# Fitting a minibinder to an RNA 2',3'-cyclic phosphodiesterase

The starting design is a 91-residue minibinder that rests its second helix, supported by its first, against a helix and a proline-rich loop of RNA 2',3'-cyclic phosphodiesterase from Azohydromonas. Every structure and binding outcome here comes from computation, not experiment.

Target sequence: MTTPDATAVLSDNNSTPNAAMARLFIGLWPDDAQRWEARAHQQLWRWPPQARTTPASKLHLTLHFIGEVPQAQVEPLVQAMPASFAAAELTLSQPSLWRGGIAVLEPDTVPASLQALHAQLGLRLRQLGVSLEAKPWRPHLTLARQAQGAKPPVAPPPLHWRLAQLALVQSDGGFYKVLRTAEAV

Starting binder sequence: MSAVYKRYKELFKQAKKINKKRKSQKPGSKSSKENRLQYKSYLKQTIFPLKFYIKDLKEKGKDSKKVRKLLKKAKKQLKKIEKYEKELKKQ

The two are predicted to dock like this:
């Protein structure tokens, strides 16, 4: 047995033919009325024909992209989810078109309670060995992809949201599977 | 009075204030155009969630005359401002 190398260790995470990797993220999820408001907001934009607007069932505000993890790590991550959290009060008021054709709605300010939730979850995830991006977190609601040339509405009415549902979600081929939820207090 | 009705009645009231400001400005000015576009956005943000809410009520065997009346008013105003827009573009 001469050499397991660093590539072989990484290959164990991806190498088995049916090795179940789970692609995970944690987000805050709108309720039905909030989904209706987001769908209405999407209709205020002028979309190019190739744009793919986010379906109502997929609208969310990402806290952490976990990325691909081995299936064996999924249950520890489920157990690390908090039982409850402080609701996020957001005013989503700033439509923007980001590089790569990502149309978003951004909050005016990020409340301290949401910053704290993001940091606490980040710490828990790192303690479980999740490698998280070092980039500054930029909360937003993704409205569409492939939206190069989209025209945002002029001074749209803000969406005043209380985000009260936290979820750990597995993304599989564009299909979302909720693994664990927590409700706000 | 339902929380949904109160929410969108208030948004429609805000739309009406924007339109009053638009009407007080020189037609074709930059600020008149900005207020016109904002007015349309507020009207649409009133109309679309009310349509979803009415559908949700109907699926539950319910109805709200106040909500239908608000929706009808907002739709009438949207039609009116869109017609005005078309007339501006003929200039």
């Amino acid at each position: 047995m001469t050499t397991p190398d660093a590539t072989a260790v990484l290959s164990d995470n991806n190498s088995t033919p049916n090795a179940a990797m789970a692609r995970l993220f944690i987000g805050l999820w709108p309720d039905d009325a909030q989904r209706w408001e987001a769908r209405a907001h999407q209709q205020l934009w002028r979309w190019p024909p190739q744009a793919r607007t986010t379906p109502a069932s997929k609208l969310h505000l990402t806290l952490h992209f976990i990325g691909e993890v081995p299936q064996a790590q999924v249950e520890p991550l489920v157990q690390a989810m908090p039982a409850s959290f402080a609701a996020a009060e957001l005013t989503l008021s700033q439509p923007s078109l980001w590089r790569g054709g990502i149309a978003v709605l951004e909050p005016d300010t990020v409340p301290a309670s949401l910053q704290a939730l993001h940091a606490q979850l980040g710490l828990r995830l790192r303690q479980l060995g999740v490698s998280l991006e070092a980039k500054p977190w930029r909360p937003h609601l993704t409205l569409a992809r492939q939206a190069q040339g989209a025209k945002p509405p002029v001074a749209p009415p803000p969406l005043h949201w209380r985000l009260a549902q936290l979820a750990l979600v597995q993304s599989d081929g564009g299909f979302y599977k909720v693994l664990r939820t927590a409700e706000a207090v | 009075m339902s929380a949904v009705y109160k929410r969108y009645k208030e948004l429609f009231k805000q739309a009406k204030k924007i339109n009053k400001k638009r009407k007080s400005q020189k037609p074709g000015s930059k600020s008149s155009k900005e207020n016109r576009l904002q007015y349309k956005s507020y009207l649409k943000q009133t109309i679309f969630p009310l349509k979803f809410y009415i559908k949700d009520l109907k699926e539950k065997g319910k109805d709200s005359k106040k909500v239908r009346k608000l929706l009808k008013k907002a739709k009438k105003q949207l039609k009116k401002i869109e017609k005005y827009e078309k007339e501006l573009k003929k200039q």

Binder Leu37, Gln38 and Tyr42 follow the target loop from Val154 to Pro157. Binder Phe48, Pro49, Phe52 and Tyr53 cover the target helix around Trp36 and Ala40, while binder Arg7 forms a salt bridge with target Glu37.

Each mutant is made from the best design so far, the incumbent, and compared with it. Residues belong to the binder unless marked as the target's.

## The central contacts and their surroundings

Problem 1. Tyr8 hydrogen-bonds to target Glu37. Gln45 bonds to that residue's backbone and touches target Pro157. What do p.Tyr8Phe and p.Gln45Phe do together?

Solution. The predicted effect is neutral, and the starting design stays. Phe8 meets target Trp36, Glu37 and Ala40, while Phe45 lies between the target helix and target Pro157 and Leu159. New nonpolar contact may roughly repay the lost hydrogen bonds.

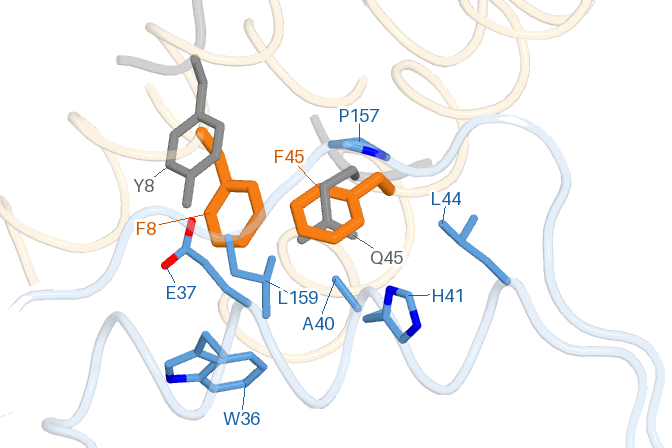
Mutations p.Tyr8Phe and p.Gln45Phe, old side chains gray and new ones orange, with target residues including Trp36, Glu37 and Pro157 in blue. Here and below, any dashes link polar atoms that lie close in one sampled model; the text counts only contacts that most of the models share.

Problem 2. Tyr42, on the second helix, rests against target Pro157. How does p.Tyr42Met fare?

Solution. The mutant scores far below the incumbent and cannot be placed reliably on the target. Aromatic rings stack well on proline, and flexible methionine probably cannot supply that flat face.

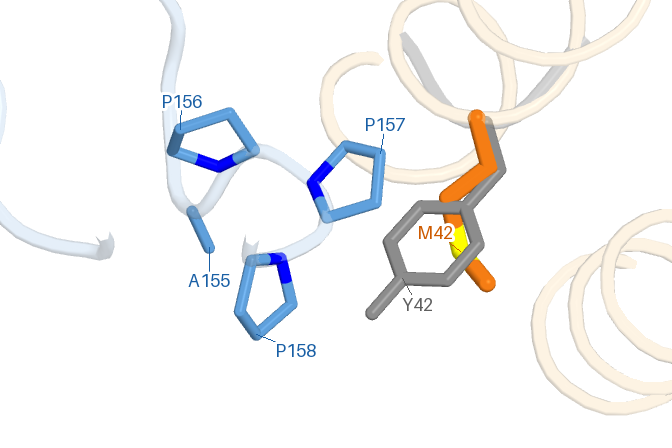
Mutation p.Tyr42Met, overlaid on the incumbent's pose beside target Ala155 to Pro158.

Problem 3. Lys62 and Ser64 lie in a loop with no lasting target contact. What follows from p.Lys62Glu with p.Ser64Thr?

Solution. Predicted binding is essentially unchanged, and neither mutation is kept. Contacts shift a little elsewhere, but neither new residue engages the target, which may be why even a charge reversal is tolerated.

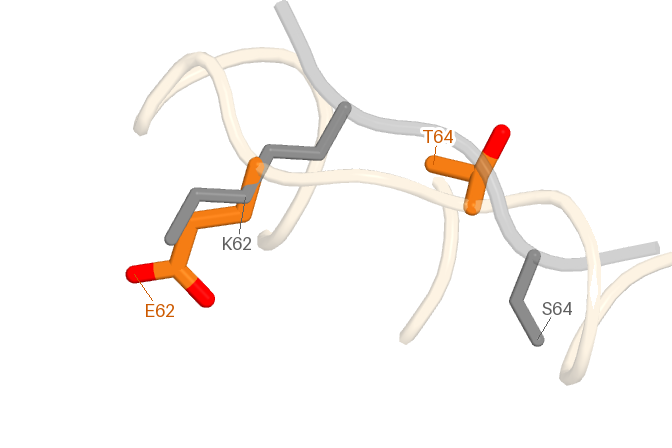
Mutations p.Lys62Glu and p.Ser64Thr, with no target residue near enough to draw.

Problem 4. The mutation p.Tyr42Ser keeps a hydroxyl but removes the ring lying on target Pro157. What is the effect?

Solution. It is expected to hurt greatly. No dependable bound arrangement emerges, suggesting that a hydroxyl on a short side chain cannot replace the ring.

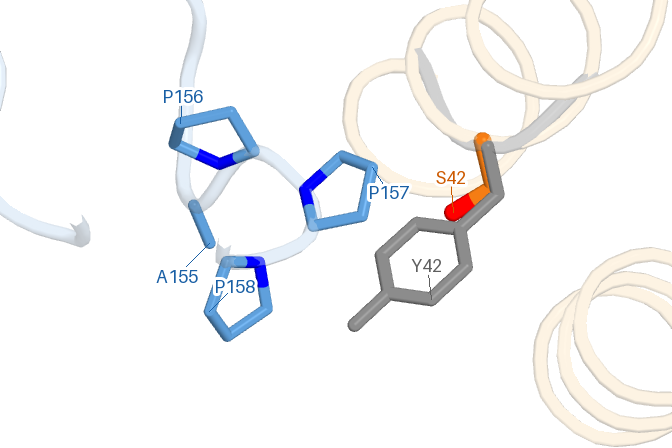
Mutation p.Tyr42Ser, superimposed on the incumbent's pose near target Ala155 to Pro158.

Problem 5. Loop residue Gly28 has no stable target partner. What happens when p.Gly28Lys accompanies p.Tyr42Ser, at the contact with target Pro157?

Solution. The predicted effect is strongly negative, and the binder's placement is uncertain. Losing Tyr42 is probably explanation enough; the lysine's own effect is unknown.

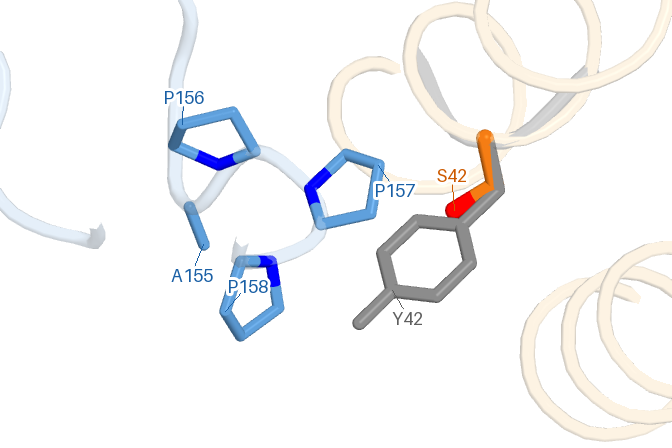
The p.Tyr42Ser site of this mutant, overlaid on the incumbent's pose with target Ala155 to Pro158.

Problem 6. Gln45 links the backbone of target Glu37 with target Pro157. What does p.Gln45Phe do alone?

Solution. It is predicted to impair binding severely. Phe45 touches target Glu37, Ala40, His41, Pro157 and Leu159, but the glutamine's hydrogen bond is gone, as is the bond from Gln38 to the backbone of target Ala155. Mutant 1 shares those losses, so they cannot be the whole explanation. It differs only in having Phe8, which perhaps accommodates the new ring better than Tyr8 does.

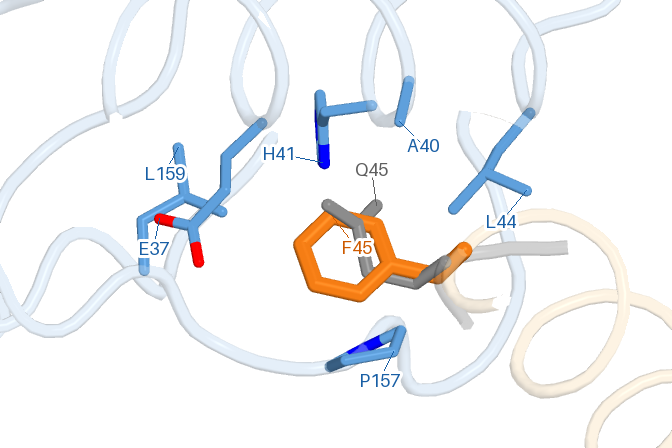
Mutation p.Gln45Phe among target Glu37, Ala40, His41, Leu44, Pro157 and Leu159.

Problem 7. Val4, on the first helix, makes no consistent target contact. How does the slightly bulkier p.Val4Ile compare?

Solution. This mutant scores far below the incumbent and yields no trustworthy model of the complex. The contacts do not explain so large an effect.

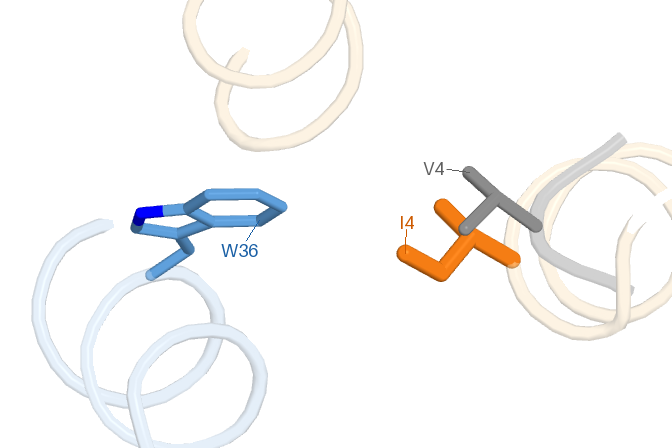
Mutation p.Val4Ile, placed on the incumbent's pose near target Trp36.

Problem 8. Leu37 touches target Val154, and Gln45 contacts target Glu37 and Pro157. What comes of combining p.Leu37Val with p.Gln45Phe?

Solution. The pair is expected to hurt badly, and the binding geometry is unresolved. Phe45 with Tyr8 still present could account for the drop, so the valine cannot be judged separately.

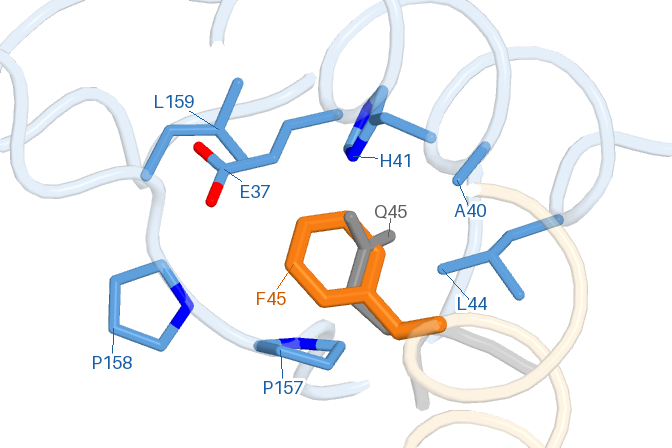
The p.Gln45Phe site of this mutant, with target residues including Glu37, His41 and Pro157.

## Along the target helix

Problem 9. Tyr53, on the second helix, leans on target Trp36. What does p.Tyr53Leu do?

Solution. The predicted effect is negative. Leu53 still reaches target Trp36, but a branched aliphatic group probably matches the flat indole less well than a ring does.

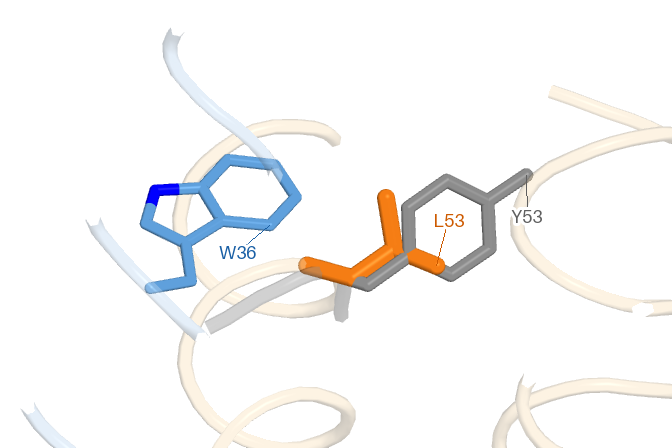
Mutation p.Tyr53Leu beside target Trp36.

Problem 10. How does p.Tyr53Thr fare at the same contact with target Trp36?

Solution. It is predicted to impair binding greatly, leaving no convincing placement. Threonine is shorter and more polar than leucine and less suited to a helix, which may explain the steeper fall.

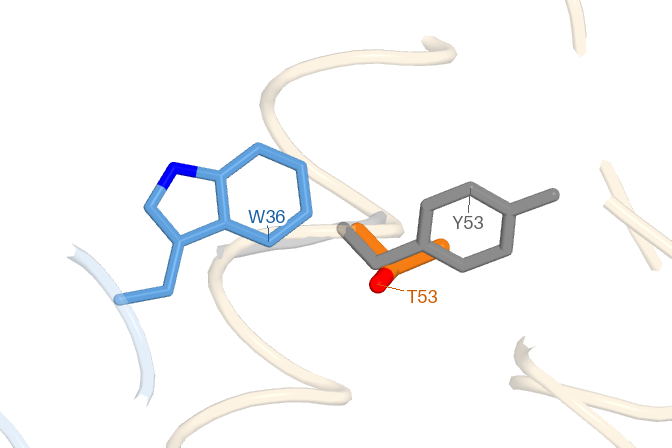
Mutation p.Tyr53Thr, overlaid on the incumbent's pose next to target Trp36.

Problem 11. Phe48, also on the second helix, covers target Ala40 and Gln43. What is expected of p.Phe48Leu?

Solution. The mutant scores above the starting design and becomes the incumbent. Leu48 keeps the same partners, while Tyr8 settles against target Glu37 and Pro49 against target Trp36. Leu37 loses target Val154, and Phe52 loses target Arg39. The smaller side chain may let the helices seat more comfortably.

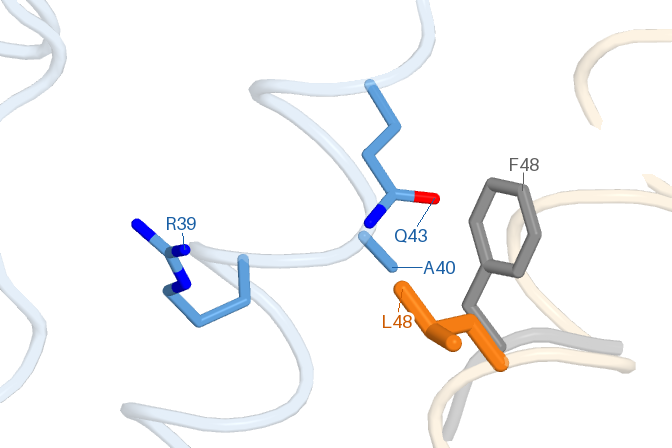
Mutation p.Phe48Leu with target Arg39, Ala40 and Gln43.

Problem 12. In the Leu48 incumbent, Gln45 hydrogen-bonds to the backbones of target Glu37 and His41 and touches target Ala40 and Pro157. What does p.Gln45Ser change?

Solution. It is expected neither to help nor to hurt, so Gln45 stays. Ser45 retains only the contact with target Pro157. The glutamine's hydrogen bonds seem dispensable here, suggesting that the trouble with Phe45 has more to do with bulk.

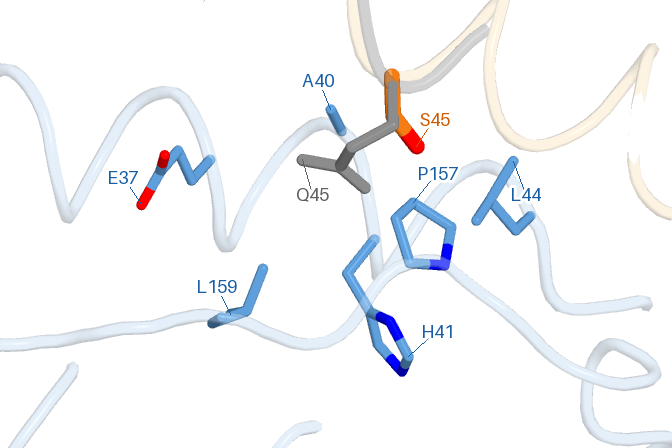
Mutation p.Gln45Ser facing target residues including Glu37, Ala40, His41 and Pro157.

Problem 13. Val4 still lacks a steady partner, and Pro49, within the second helix, touches target Trp36, Glu37 and Ala40. What do p.Val4Ile and p.Pro49Val do together?

Solution. They are predicted to improve binding, and both join Leu48 in the incumbent. Ile4 reaches target Ala33, and Val49 rests on target Glu37. Leu11 gains target Pro157, and Leu37 and Phe52 recover their lost partners, although Gln38 loses its hydrogen bond and Ser41 its packing on target Leu44.

Removing proline may regularize the helix and make room for Ile4, which alone scores far below the starting design. Val49 is not tested alone, however, and Leu48 is now present, so neither mutation can take the credit.

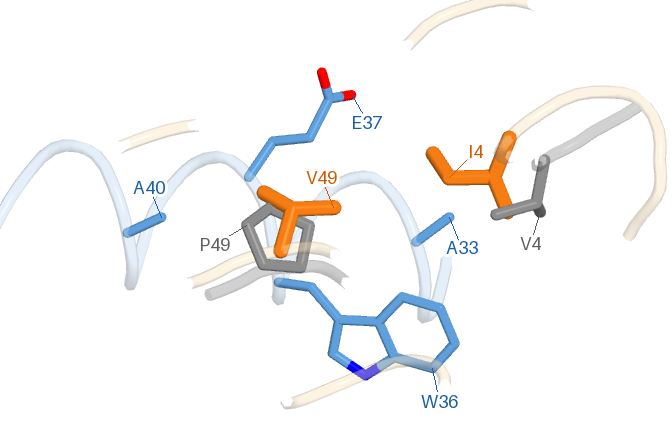
Mutations p.Val4Ile and p.Pro49Val with target Ala33, Trp36, Glu37 and Ala40.

Problem 14. Phe52 spans target Trp36, Arg39 and Ala40, and Asp56 touches the same tryptophan. How does p.Phe52Met with p.Asp56Thr compare?

Solution. The mutant scores below the incumbent and is set aside. Both new residues touch target Trp36, but Met52 misses target Arg39 and Ala40. Losing the broad ring is a plausible cause, though the threonine may contribute.

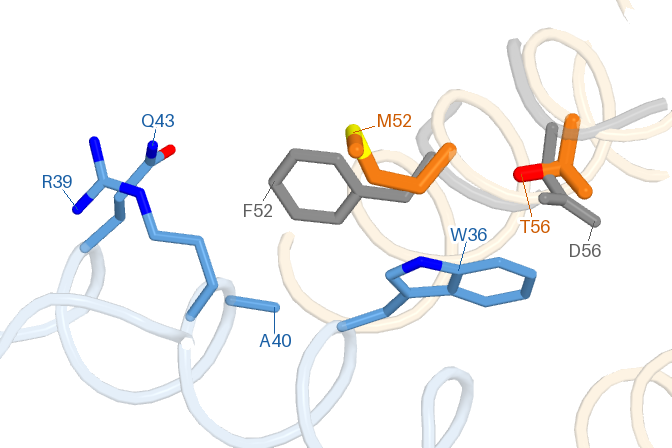
Mutations p.Phe52Met and p.Asp56Thr beside target Trp36, Arg39, Ala40 and Gln43.

Problem 15. The mutation p.Tyr53Phe removes the hydroxyl from a ring resting on target Trp36. What follows?

Solution. The predicted effect is negligible, and Tyr53 is retained. Phe53 keeps the contact, and Ile4 and Tyr8 also reach the tryptophan. Taken with the leucine and threonine mutants, this suggests that the ring matters and the hydroxyl adds little.

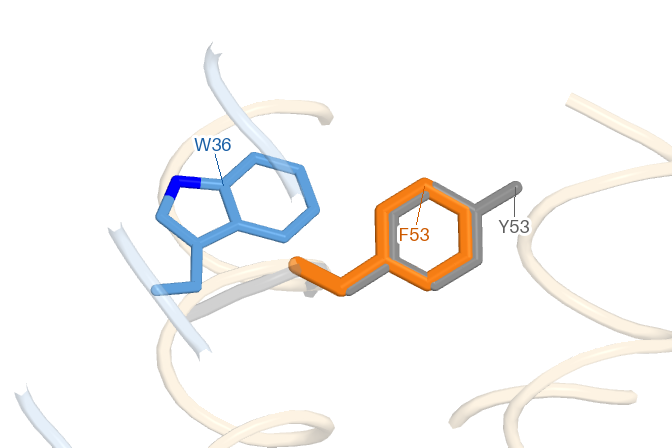
Mutation p.Tyr53Phe next to target Trp36.

## The target loop and the surface around target Glu37

Problem 16. Ser41 only grazes target Leu44 and the target loop from Pro153 to Pro157, while Val49 lies on target Glu37. What do p.Ser41Thr and p.Val49Ile do?

Solution. The mutant scores about level with the incumbent and is not adopted. Thr41 hydrogen-bonds to the backbone of target Val154 and touches target Pro156, and Ile49 spreads over target Trp36, Glu37 and Ala40. Losses elsewhere, including Ile4 on target Ala33 and Leu37 on target Val154, may cancel these gains.

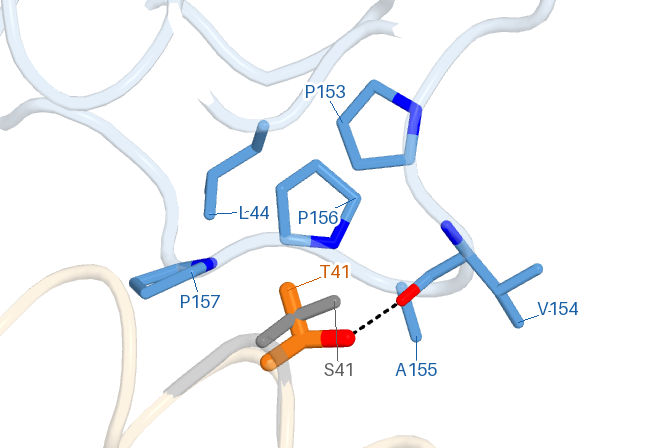
The p.Ser41Thr site with target Leu44 and Pro153 to Pro157.

Problem 17. With Ser41 again skimming the target loop and Val49 against target Glu37, what is the effect of p.Ser41Asn and p.Val49Glu?

Solution. The pair is expected to hurt. Asn41 bonds to the backbone of target Val154, but Glu49 puts a negative charge beside target Glu37, which loses its hydrogen bond with Tyr8. Repulsion is the likely cause, although the mutations are not separated.

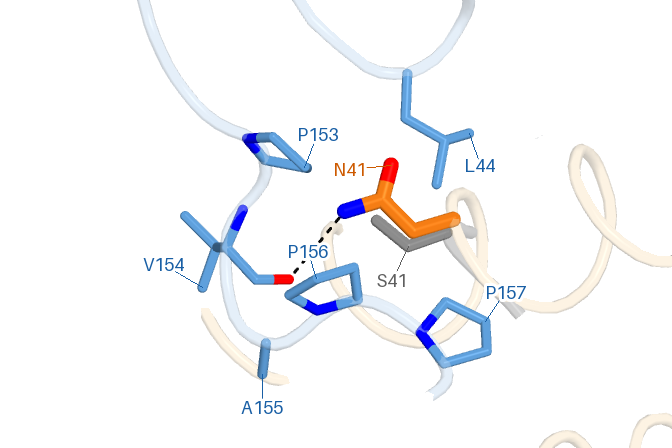
The p.Ser41Asn site with target Leu44 and Pro153 to Pro157.

Problem 18. Alanine favors helices more than valine does and is smaller. How does p.Val49Ala fare at the contact with target Glu37?

Solution. It is predicted to impair binding, so Val49 stays. Ala49 merely brushes target Trp36 and Ala40, and both Tyr8 and Gln45 lose their hydrogen bonds to target Glu37. The position apparently needs enough bulk to support its neighbors.

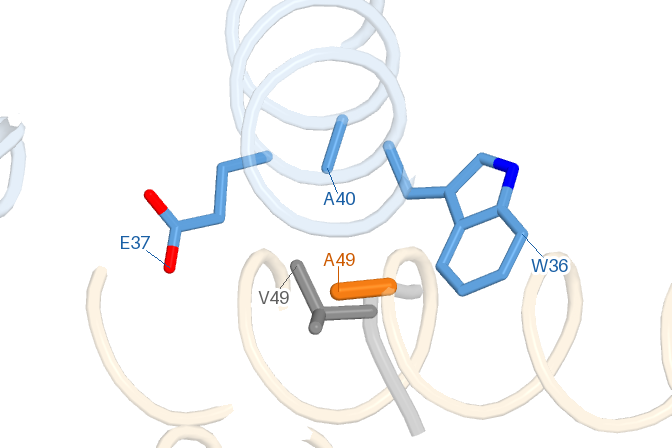
Mutation p.Val49Ala with target Trp36, Glu37 and Ala40.

## The whole interface

The best design is mutant 13, carrying p.Val4Ile, p.Phe48Leu and p.Pro49Val. It scores far above the starting design, and its interface is predicted with confidence.

Final binder sequence: MSAIYKRYKELFKQAKKINKKRKSQKPGSKSSKENRLQYKSYLKQTILVLKFYIKDLKEKGKDSKKVRKLLKKAKKQLKKIEKYEKELKKQ

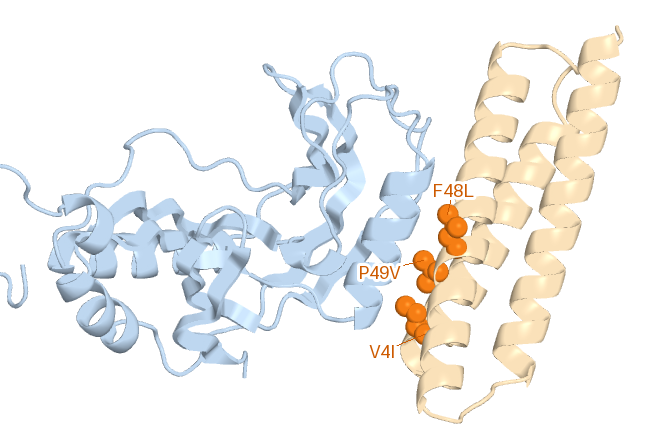
The final complex, target pale blue and binder pale orange, with the changed side chains Ile4, Leu48 and Val49 as orange spheres.

The predictions favor aromatic rings at binder position 42, against target Pro157, and at 53, against target Trp36, where tyrosine and phenylalanine both serve. A ring probably suits position 52 as well. Between these sites they favor medium-sized nonpolar side chains: leucine at 48 and valine at 49, with isoleucine at 49 tolerated alongside Thr41. Ile4 is favored in combination with Leu48 and Val49, but not alone.

Arg7 and Tyr8 supply polar partners for target Glu37, and position 45 accepts glutamine or serine. The predictions argue against removing the ring at 42 or 53, shrinking 49 to alanine, placing Phe45 alongside Tyr8 and, probably, bringing a negative charge close to target Glu37.